The target is a chorismate mutase from Myxococcota, an enzyme of aromatic amino acid biosynthesis; the sequence used may be one domain of it. The binder is a 90-residue helical minibinder.

Target sequence: MSADEALADFRREIDSIDEQLVDALSRRLALCARVGVFKRERGIPMMQPHRVEEVKRRCAQLGADKGLSEPFVYEIYSLIIDHACRLEDEIIDAKED

Starting binder sequence: SDADLERLEELLIRRGNRFYFVAKDPERYGLSEEDARVLVRLIEIMTEGYRRGASNEEIVRAMLREYSAEEIERIAAEASRLYKADRRRR

Modelled complex:
Amino acid sequence: MSADEALADFRREIDSIDEQLVDALSRRLALCARVGVFKRERGIPMMQPHRVEEVKRRCAQLGADKGLSEPFVYEIYSLIIDHACRLEDEIIDAKED
Amino acid sequence: SDADLERLEELLIRRGNRFYFVAKDPERYGLSEEDARVLVRLIEIMTEGYRRGASNEEIVRAMLREYSAEEIERIAAEASRLYKADRRRR
Repeated sequence: MSADEALADFRREIDSIDEQLVDALSRRLALCARVGVFKRERGIPMMQPHRVEEVKRRCAQLGADKGLSEPFVYEIYSLIIDHACRLEDEIIDAKED
Repeated sequence: SDADLERLEELLIRRGNRFYFVAKDPERYGLSEEDARVLVRLIEIMTEGYRRGASNEEIVRAMLREYSAEEIERIAAEASRLYKADRRRR
């Protein structure tokens, strides 16, 4: 196998992993949106910062168990969760005009 | 009053996300330093209350021990306005 063929194979493998990452993120956001609607209907507070922190820390630990940097995974989940929380706020705005 | 409690509880439950974000970075949103200090304190009360399992009513009563309903509502309205303005700029 030539170096060019090996590199093309690596790129296809990375592309497959990227598809899985994007799919998981999409499914996570869709679930967060459903949770937001549920919270609104039940009068459950949208923002509970201690639970947000618990999720970030749990995910950072999961990453560490797999050899990833804890601060790196923590920052990834900070971005993911901040985006999810902004989406929840937009859903509430849309319902209220 | 009871009407104040109801309004503030509804704001807390439904709008906590935007207030949390503005409190984390008031400069980004253009909230004055004075109003930012109040908003940050209100978010601290909310955070500690939910950590302890306090009810929404208990949290709002804790806020009202430190600030008037009028001041809380004014700052919440300003934070909401600034949050929406920032969202449109993106």

The site combines a loop, Gly43 to Gln48, with neighbouring helical residues. The loop and the adjoining Pro49 offer mostly nonpolar surface. Beside them, a helix presents Asp82, Cys85, Arg86 and Glu88, then an acidic stretch: Asp89, Glu90, Asp93 and Glu96. Helix 1 of the binder crosses both regions, helix 2 covers the loop, and helix 4 reaches the acidic stretch. No binding was measured here; the structures and effects described are all output of a structure prediction model. Each variant is compared with the parent sequence, the best design so far.

It is Tyr29Gln + Met46Leu + Tyr83Glu that is being evaluated, and the resulting binder is predicted to be a much looser binder of the target than the parent sequence, which stays in place. In the parent, Tyr29, in a loop, hydrogen-bonds to the target's Arg86; Met46, on helix 2, packs against the target's Met47 and Pro49; and Tyr83, on helix 4, lies near Arg86 and Asp89. The model finds no reliable placement for the variant. A glutamate near Asp89 probably adds repulsion, but the three mutations cannot be separated.

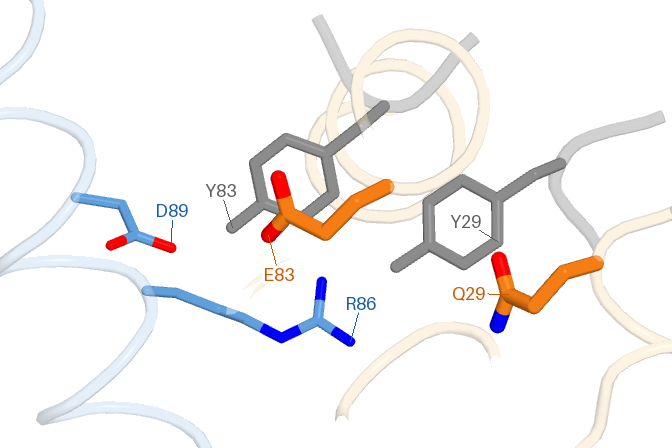
Tyr83Glu and Tyr29Gln near the target's Arg86 and Asp89, with the old side chains gray, the new ones orange and the target's residues blue. Throughout, dashed lines are the polar contacts of just the one model drawn; the description keeps to bonds found in a majority of the models.

For the Arg15Glu + Arg87Ala variant, the predicted binding affinity declines sharply, and the parent sequence is kept. Arg15, on helix 1, forms salt bridges with the target's Asp89, Asp93 and Glu96, while Arg87, on helix 4, pairs with Asp89 and Asp93. The variant's own contacts cannot be read with confidence. The likely problem is charge: one mutation puts a negative side chain before an acidic surface and the other removes a positive one.

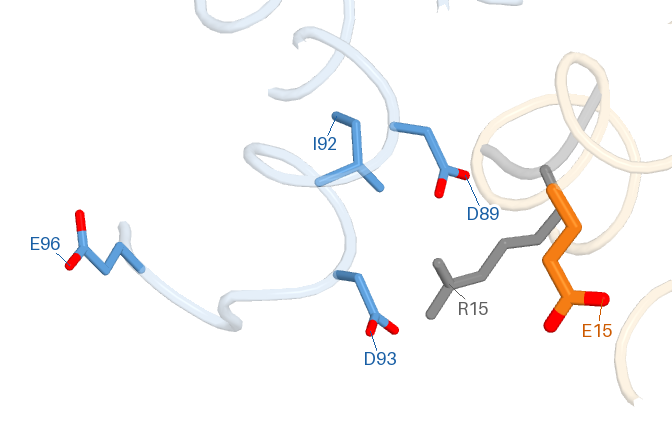
Arg15Glu beside the target's Asp89, Ile92, Asp93 and Glu96.

Per the computation, Arg15Ala + Arg18Val + Asn56Glu appears to compromise binding severely, so the parent sequence is unchanged. Arg15 and Arg18 both sit on helix 1 and form salt bridges with the target's acidic residues; Asn56, on helix 3, only approaches Gly43 and Pro45. No dependable pose emerges. Neither alanine nor valine can replace an arginine's charge, which plausibly accounts for much of the loss, though Asn56Glu may contribute.

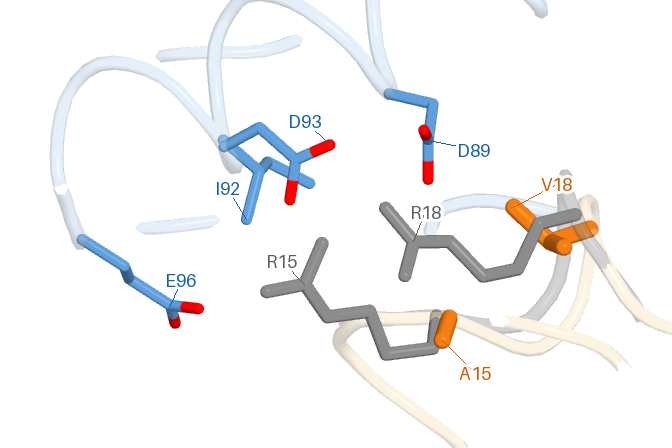
Arg15Ala and Arg18Val, laid onto the earlier design's pose, near the target's Asp89, Ile92, Asp93 and Glu96.

In the event of Gly16Pro + Phe21Leu + Ser32Asp, affinity for the target will probably decrease by a wide margin, and the parent sequence is retained. Gly16 sits on helix 1 close to the target's Met47. Phe21, on the same helix, packs on Asp82, Cys85 and Arg86, and Ser32 lies in a loop without a steady contact. The variant's placement is unresolved. Proline tends to disrupt a helix, a possible cause here, but this combination does not isolate it.

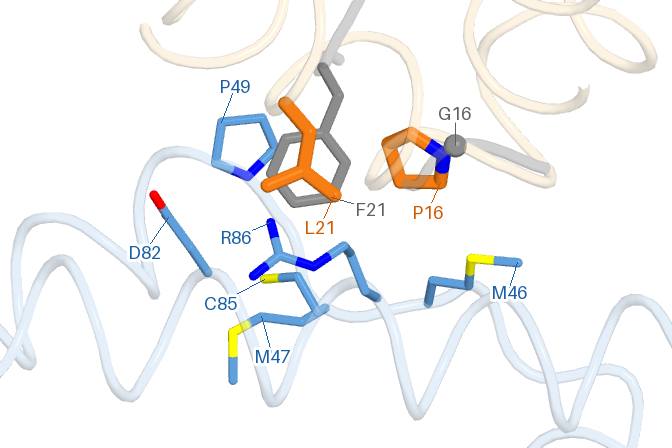
Phe21Leu and Gly16Pro near the target's Met46, Met47, Pro49, Asp82, Cys85 and Arg86.

The Arg18Asn + Tyr20Ile + Arg51Lys form of the binder is predicted to grip the target far less tightly, and the parent sequence stands. On helix 1, Arg18 pairs with the target's Asp89 and Asp93, and Tyr20 packs on Met47 and Pro49. Arg51, on helix 2, packs on His50. The new contacts remain uncertain. Asparagine has no charge to offer the two aspartates, a reasonable partial explanation, while the shares of the other two mutations are unknown.

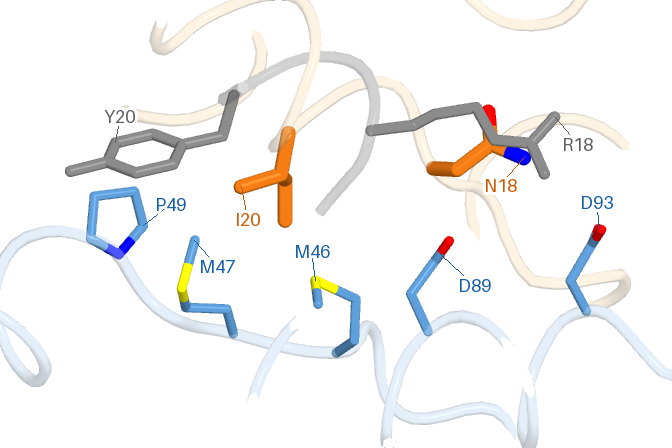
Tyr20Ile and Arg18Asn near the target's Met46, Met47, Pro49, Asp89 and Asp93.

It is Arg15Gln + Arg28Lys that is being evaluated, and the resulting binder is predicted to be looser than the parent sequence, which is not replaced. Here the pose can be read. Gln15 has no steady contact with the target, whereas Arg15 bridged Asp89, Asp93 and Glu96. Lys28, in a loop, stays near Arg86 with the same unfavourable like charge as before. The lost salt bridges at position 15 are therefore the likelier reason, although both mutations were made together.

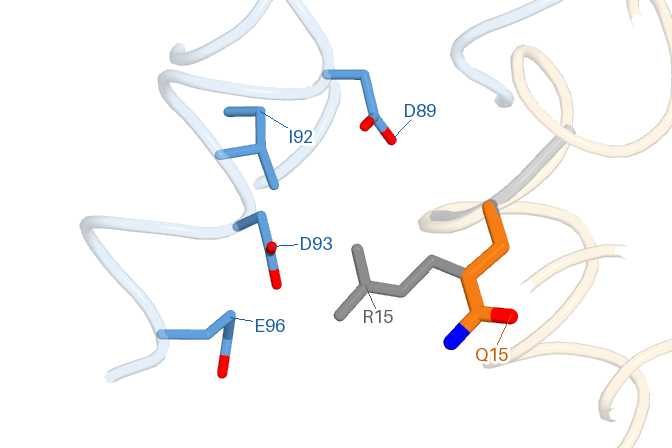
Arg15Gln beside the target's Asp89, Ile92, Asp93 and Glu96.

For the Ile13Asp + Asn17Leu + Tyr83Asp variant, the predicted binding affinity falls heavily, leaving the parent sequence in place. Ile13, on helix 1, packs on the target's Gly43, and its backbone hydrogen-bonds to that of Met46. Asn17, one turn on, hydrogen-bonds to Glu88 and to the backbone of Met47 and Cys85. Tyr83 sits on helix 4 near Arg86 and Asp89. No trustworthy pose is available. Leucine cannot make asparagine's side-chain hydrogen bonds, one plausible cost among three changes.

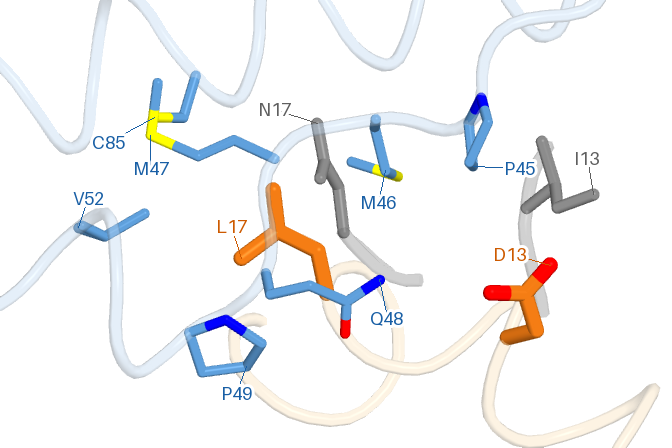
Asn17Leu and Ile13Asp near the target's Pro45, Met46, Met47, Gln48, Pro49, Val52 and Cys85.

Per the computation, Phe21Leu, now made alone, appears to boost binding, and it is carried forward into the parent sequence. On helix 1, Leu21 packs on the same target residues as Phe21 did: Asp82, Cys85 and Arg86. Tyr83 on helix 4 now also packs on Asp89. The smaller side chain may simply fit better, but the contacts do not prove it. The result also suggests that the earlier failure containing this mutation came from its companions.

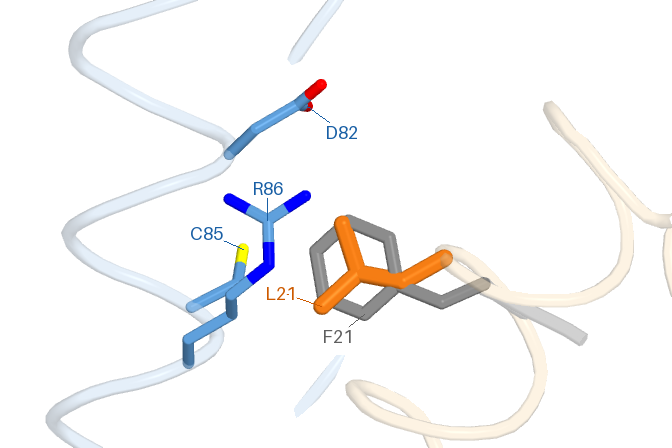
Phe21Leu against the target's Asp82, Cys85 and Arg86.

In the event of Tyr83Arg, affinity for the target will probably decrease greatly, and the Leu21 parent sequence remains. On paper the new helix 4 side chain looks favourable: Arg83 forms salt bridges with Asp89 and Glu90 and packs on Arg86. Yet Arg15 loses its salt bridge with Asp89, and Leu21 loses its packing on Asp82. One inference is that the added arginine competes for an acidic partner already in use, so a new salt bridge is not automatically a net gain.

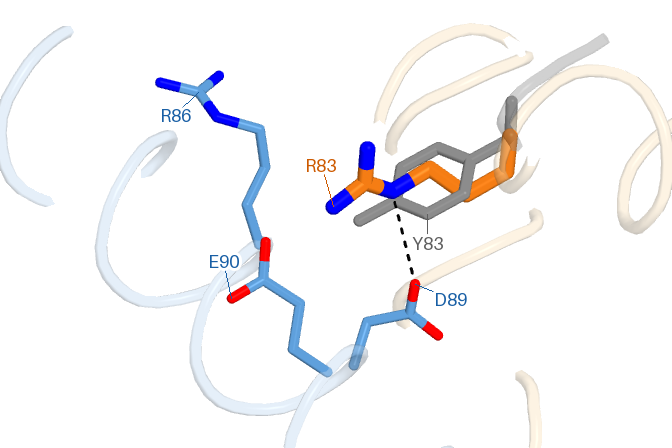
Tyr83Arg near the target's Arg86, Asp89 and Glu90.

The Leu21Lys + Arg87Leu form of the binder is predicted to grip the target much less tightly, so the parent sequence persists. Leu21, on helix 1, packs on Asp82, Cys85 and Arg86; Arg87, on helix 4, forms salt bridges with Asp89 and Asp93. The variant's interface is not confidently modelled. Leucine at position 87 cannot supply the lost positive charge, which probably hurts, but the effect of Leu21Lys cannot be told apart.

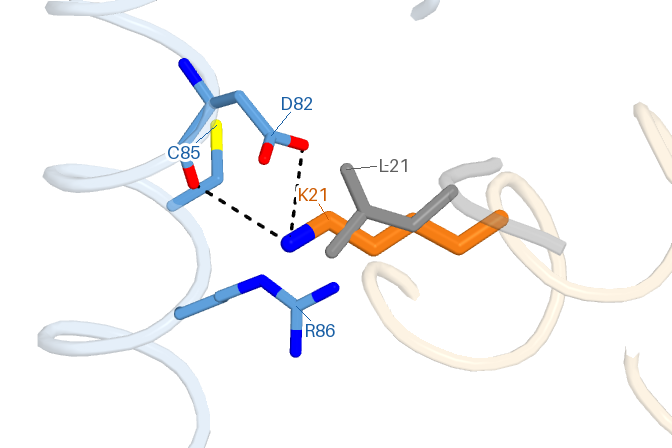
Leu21Lys near the target's Asp82, Cys85 and Arg86.

It is Ile13Leu + Tyr50Gln that is being evaluated, and the resulting binder is predicted to be looser than the parent sequence, which is kept. Leu13, on helix 1, trades packing on Gly43 for Ile44 while keeping Pro45 and the backbone hydrogen bond with Met46. On helix 2, Tyr50 packed on Pro45 and Gln48; Gln50 keeps Gln48 and hydrogen-bonds to the backbone of Met47. These exchanges look nearly even, and the contacts do not show which mutation is costly.

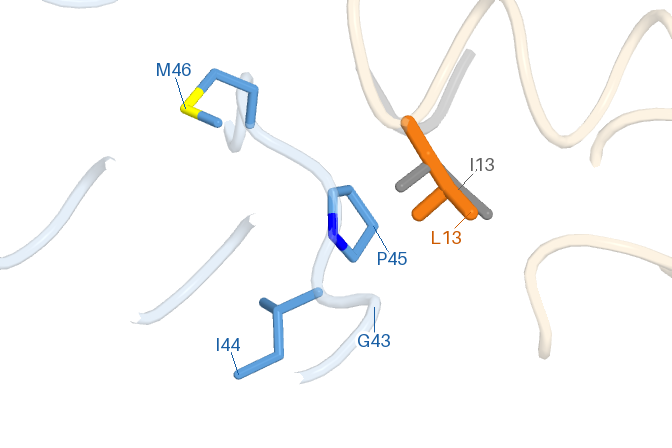
Ile13Leu near the target's Gly43, Ile44, Pro45 and Met46.

For the Ile43Tyr + Tyr50Ile variant, the predicted binding affinity declines, and the parent sequence is unchanged. Both positions are on helix 2. Tyr43 packs on Met47 and Pro49, where Ile43 only came near Pro49, and Ile50 keeps Pro45 and Gln48 while adding His50. Nearby, though, the binder's Met46 and Thr47 both lose their packing on Pro49. The bulkier Tyr43 may displace these neighbours, so its local gain need not help overall.

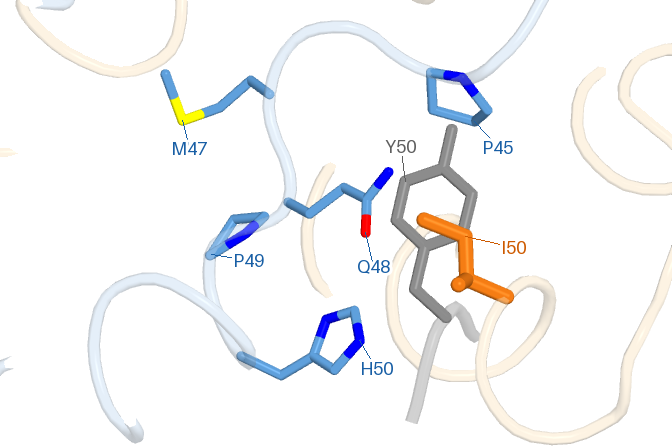
Tyr50Ile near the target's Pro45, Met47, Gln48, Pro49 and His50.

Per the computation, Asn17Gln + Met46Gly appears to compromise binding badly, and the parent sequence is retained. On helix 1, Gln17 keeps the hydrogen bond to Glu88 but shifts its backbone partner from Cys85 to the target's Met46. On helix 2, Gly46 has no steady contact, whereas the binder's Met46 packed on Met47 and Pro49. Losing that whole nonpolar side chain is a likely contributor, though the longer Gln17 may matter too.

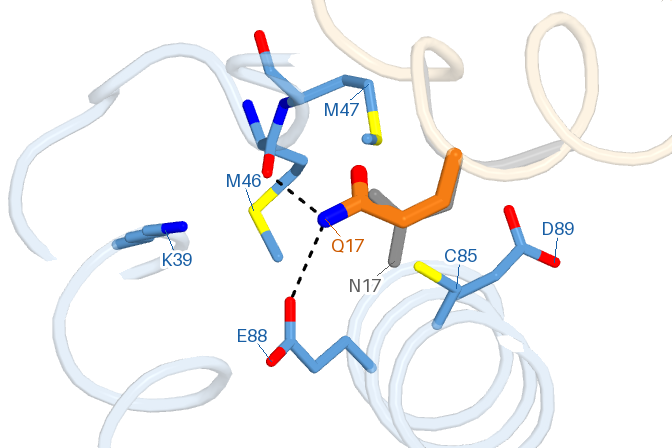
Asn17Gln near the target's Lys39, Met46, Met47, Cys85, Glu88 and Asp89.

In the event of Arg51Asn + Arg87Ala, affinity for the target will probably decrease substantially, with no change to the parent sequence. Asn51, on helix 2, still packs on His50. On helix 4, Ala87 touches nothing steadily, whereas Arg87 formed salt bridges with Asp89 and Asp93 and packed on Glu90. The missing charge at position 87 is the more visible loss and the likelier reason, without being isolated.

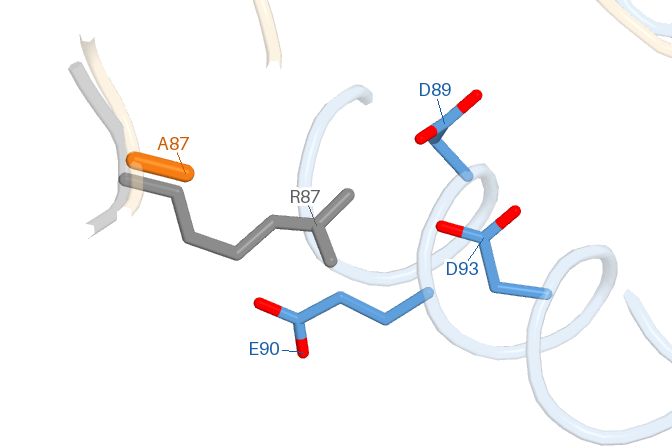
Arg87Ala near the target's Asp89, Glu90 and Asp93.

The Arg14His + Asn17Leu form of the binder is predicted to grip the target far less tightly, and the parent sequence holds. Both residues are on helix 1. Arg14 forms a salt bridge with Glu96 while lying against the like-charged Arg40; Asn17 hydrogen-bonds to Glu88 and the backbone of Cys85. The variant's pose is too uncertain to interpret. Leucine's inability to hydrogen-bond is again a plausible cost, but Arg14His may share the blame.

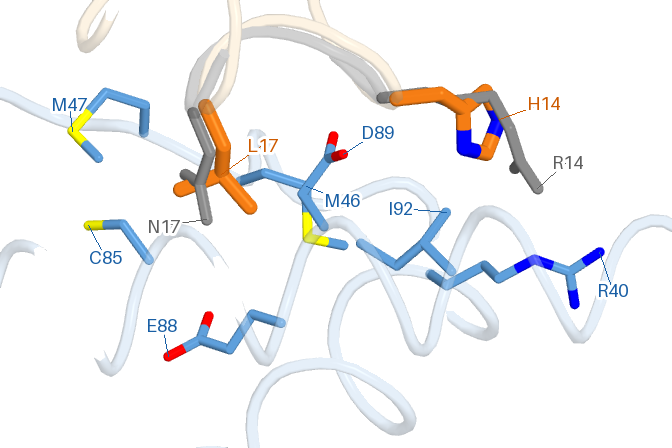
Asn17Leu and Arg14His near the target's Arg40, Met46, Met47, Cys85, Glu88, Asp89 and Ile92.

It is Gly16Ser + Thr47Asp that is being evaluated, and the resulting binder is predicted to be tighter than the parent sequence; both mutations are carried forward. On helix 1, Ser16 hydrogen-bonds to the backbone of the target's Met46 and Met47, which Gly16 merely approached. On helix 2, Asp47 keeps Thr47's packing on Pro49, adds Gln48 and His50, and hydrogen-bonds to both the side chain and backbone of His50. The new polar contacts probably help, but their separate shares are unknown.

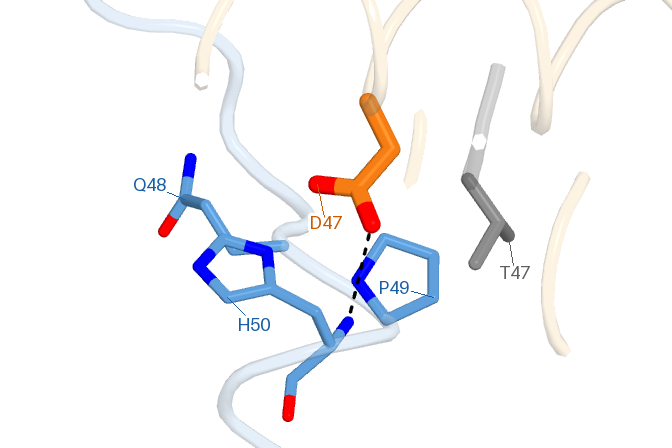
Thr47Asp near the target's Gln48, Pro49 and His50.

For the Ser1Gly + Tyr20Phe + Tyr50Gln variant, the predicted binding affinity improves, and all three mutations join the parent sequence. Position 1, in a loop, has no steady contact before or after. Phe20, on helix 1, keeps Tyr20's packing on Met47 and Pro49. Gln50, on helix 2, gives up Ile44 and Pro45, keeps Gln48 and hydrogen-bonds to the backbone of Met47. Phe20 preserves the aromatic contact without a polar hydroxyl, which may help, but the gain cannot be assigned to one mutation.

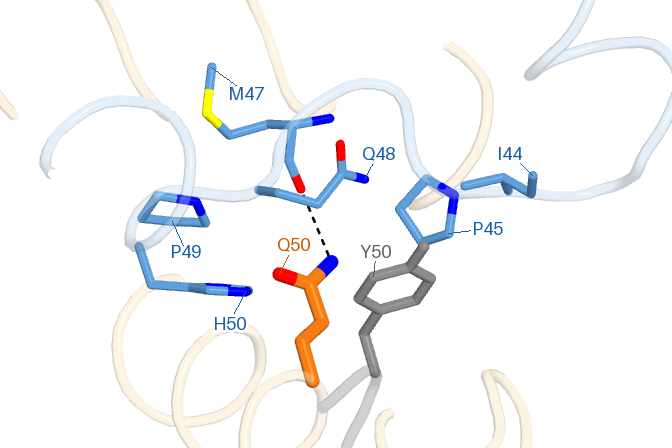
Tyr50Gln near the target's Ile44, Pro45, Met47, Gln48, Pro49 and His50.

This last variant is the overall best, predicted to bind far better than the starting design. It carries Ser1Gly, Gly16Ser, Tyr20Phe, Phe21Leu, Thr47Asp and Tyr50Gln.

Final binder sequence: GDADLERLEELLIRRSNRFFLVAKDPERYGLSEEDARVLVRLIEIMDEGQRRGASNEEIVRAMLREYSAEEIERIAAEASRLYKADRRRR

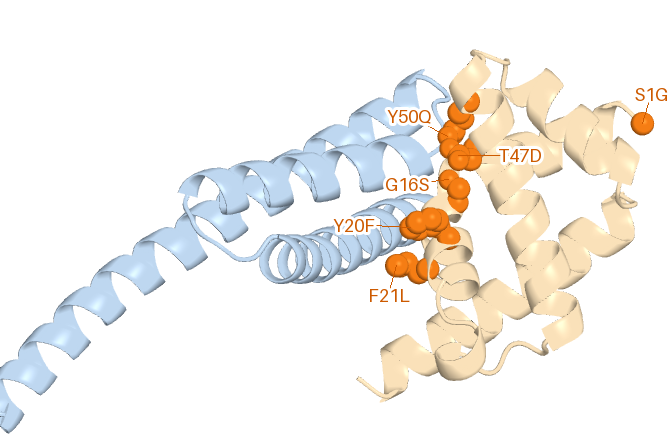
The whole final complex, with the target pale blue, the binder pale orange, and the side chains that differ from the start shown as orange spheres.

What the predictions favor is a binder that matches each part of this site. Facing the target's Asp89, Asp93 and Glu96, they favor arginine at positions 14, 15, 18 and 87. Every variant that removes one of these is predicted to be worse, although always alongside another mutation. More positive charge is not always better: Tyr83Arg fails alone, so the aromatic Tyr83 is worth keeping.

Near Cys85, position 21 favors leucine over phenylalanine, the clearest single-mutation gain. Position 17 favors asparagine, with its side-chain hydrogen bonds; leucine and glutamine appear only in losing combinations. Against the loop and Pro49, the predictions favor a nonpolar residue at 13, an aromatic one at 20 and methionine at 46. Serine at 16 and aspartate at 47 add hydrogen bonds and improve the prediction as a pair, while proline at 16 is best avoided. Glutamine at 50 remains less certain, having appeared in one losing and one winning combination.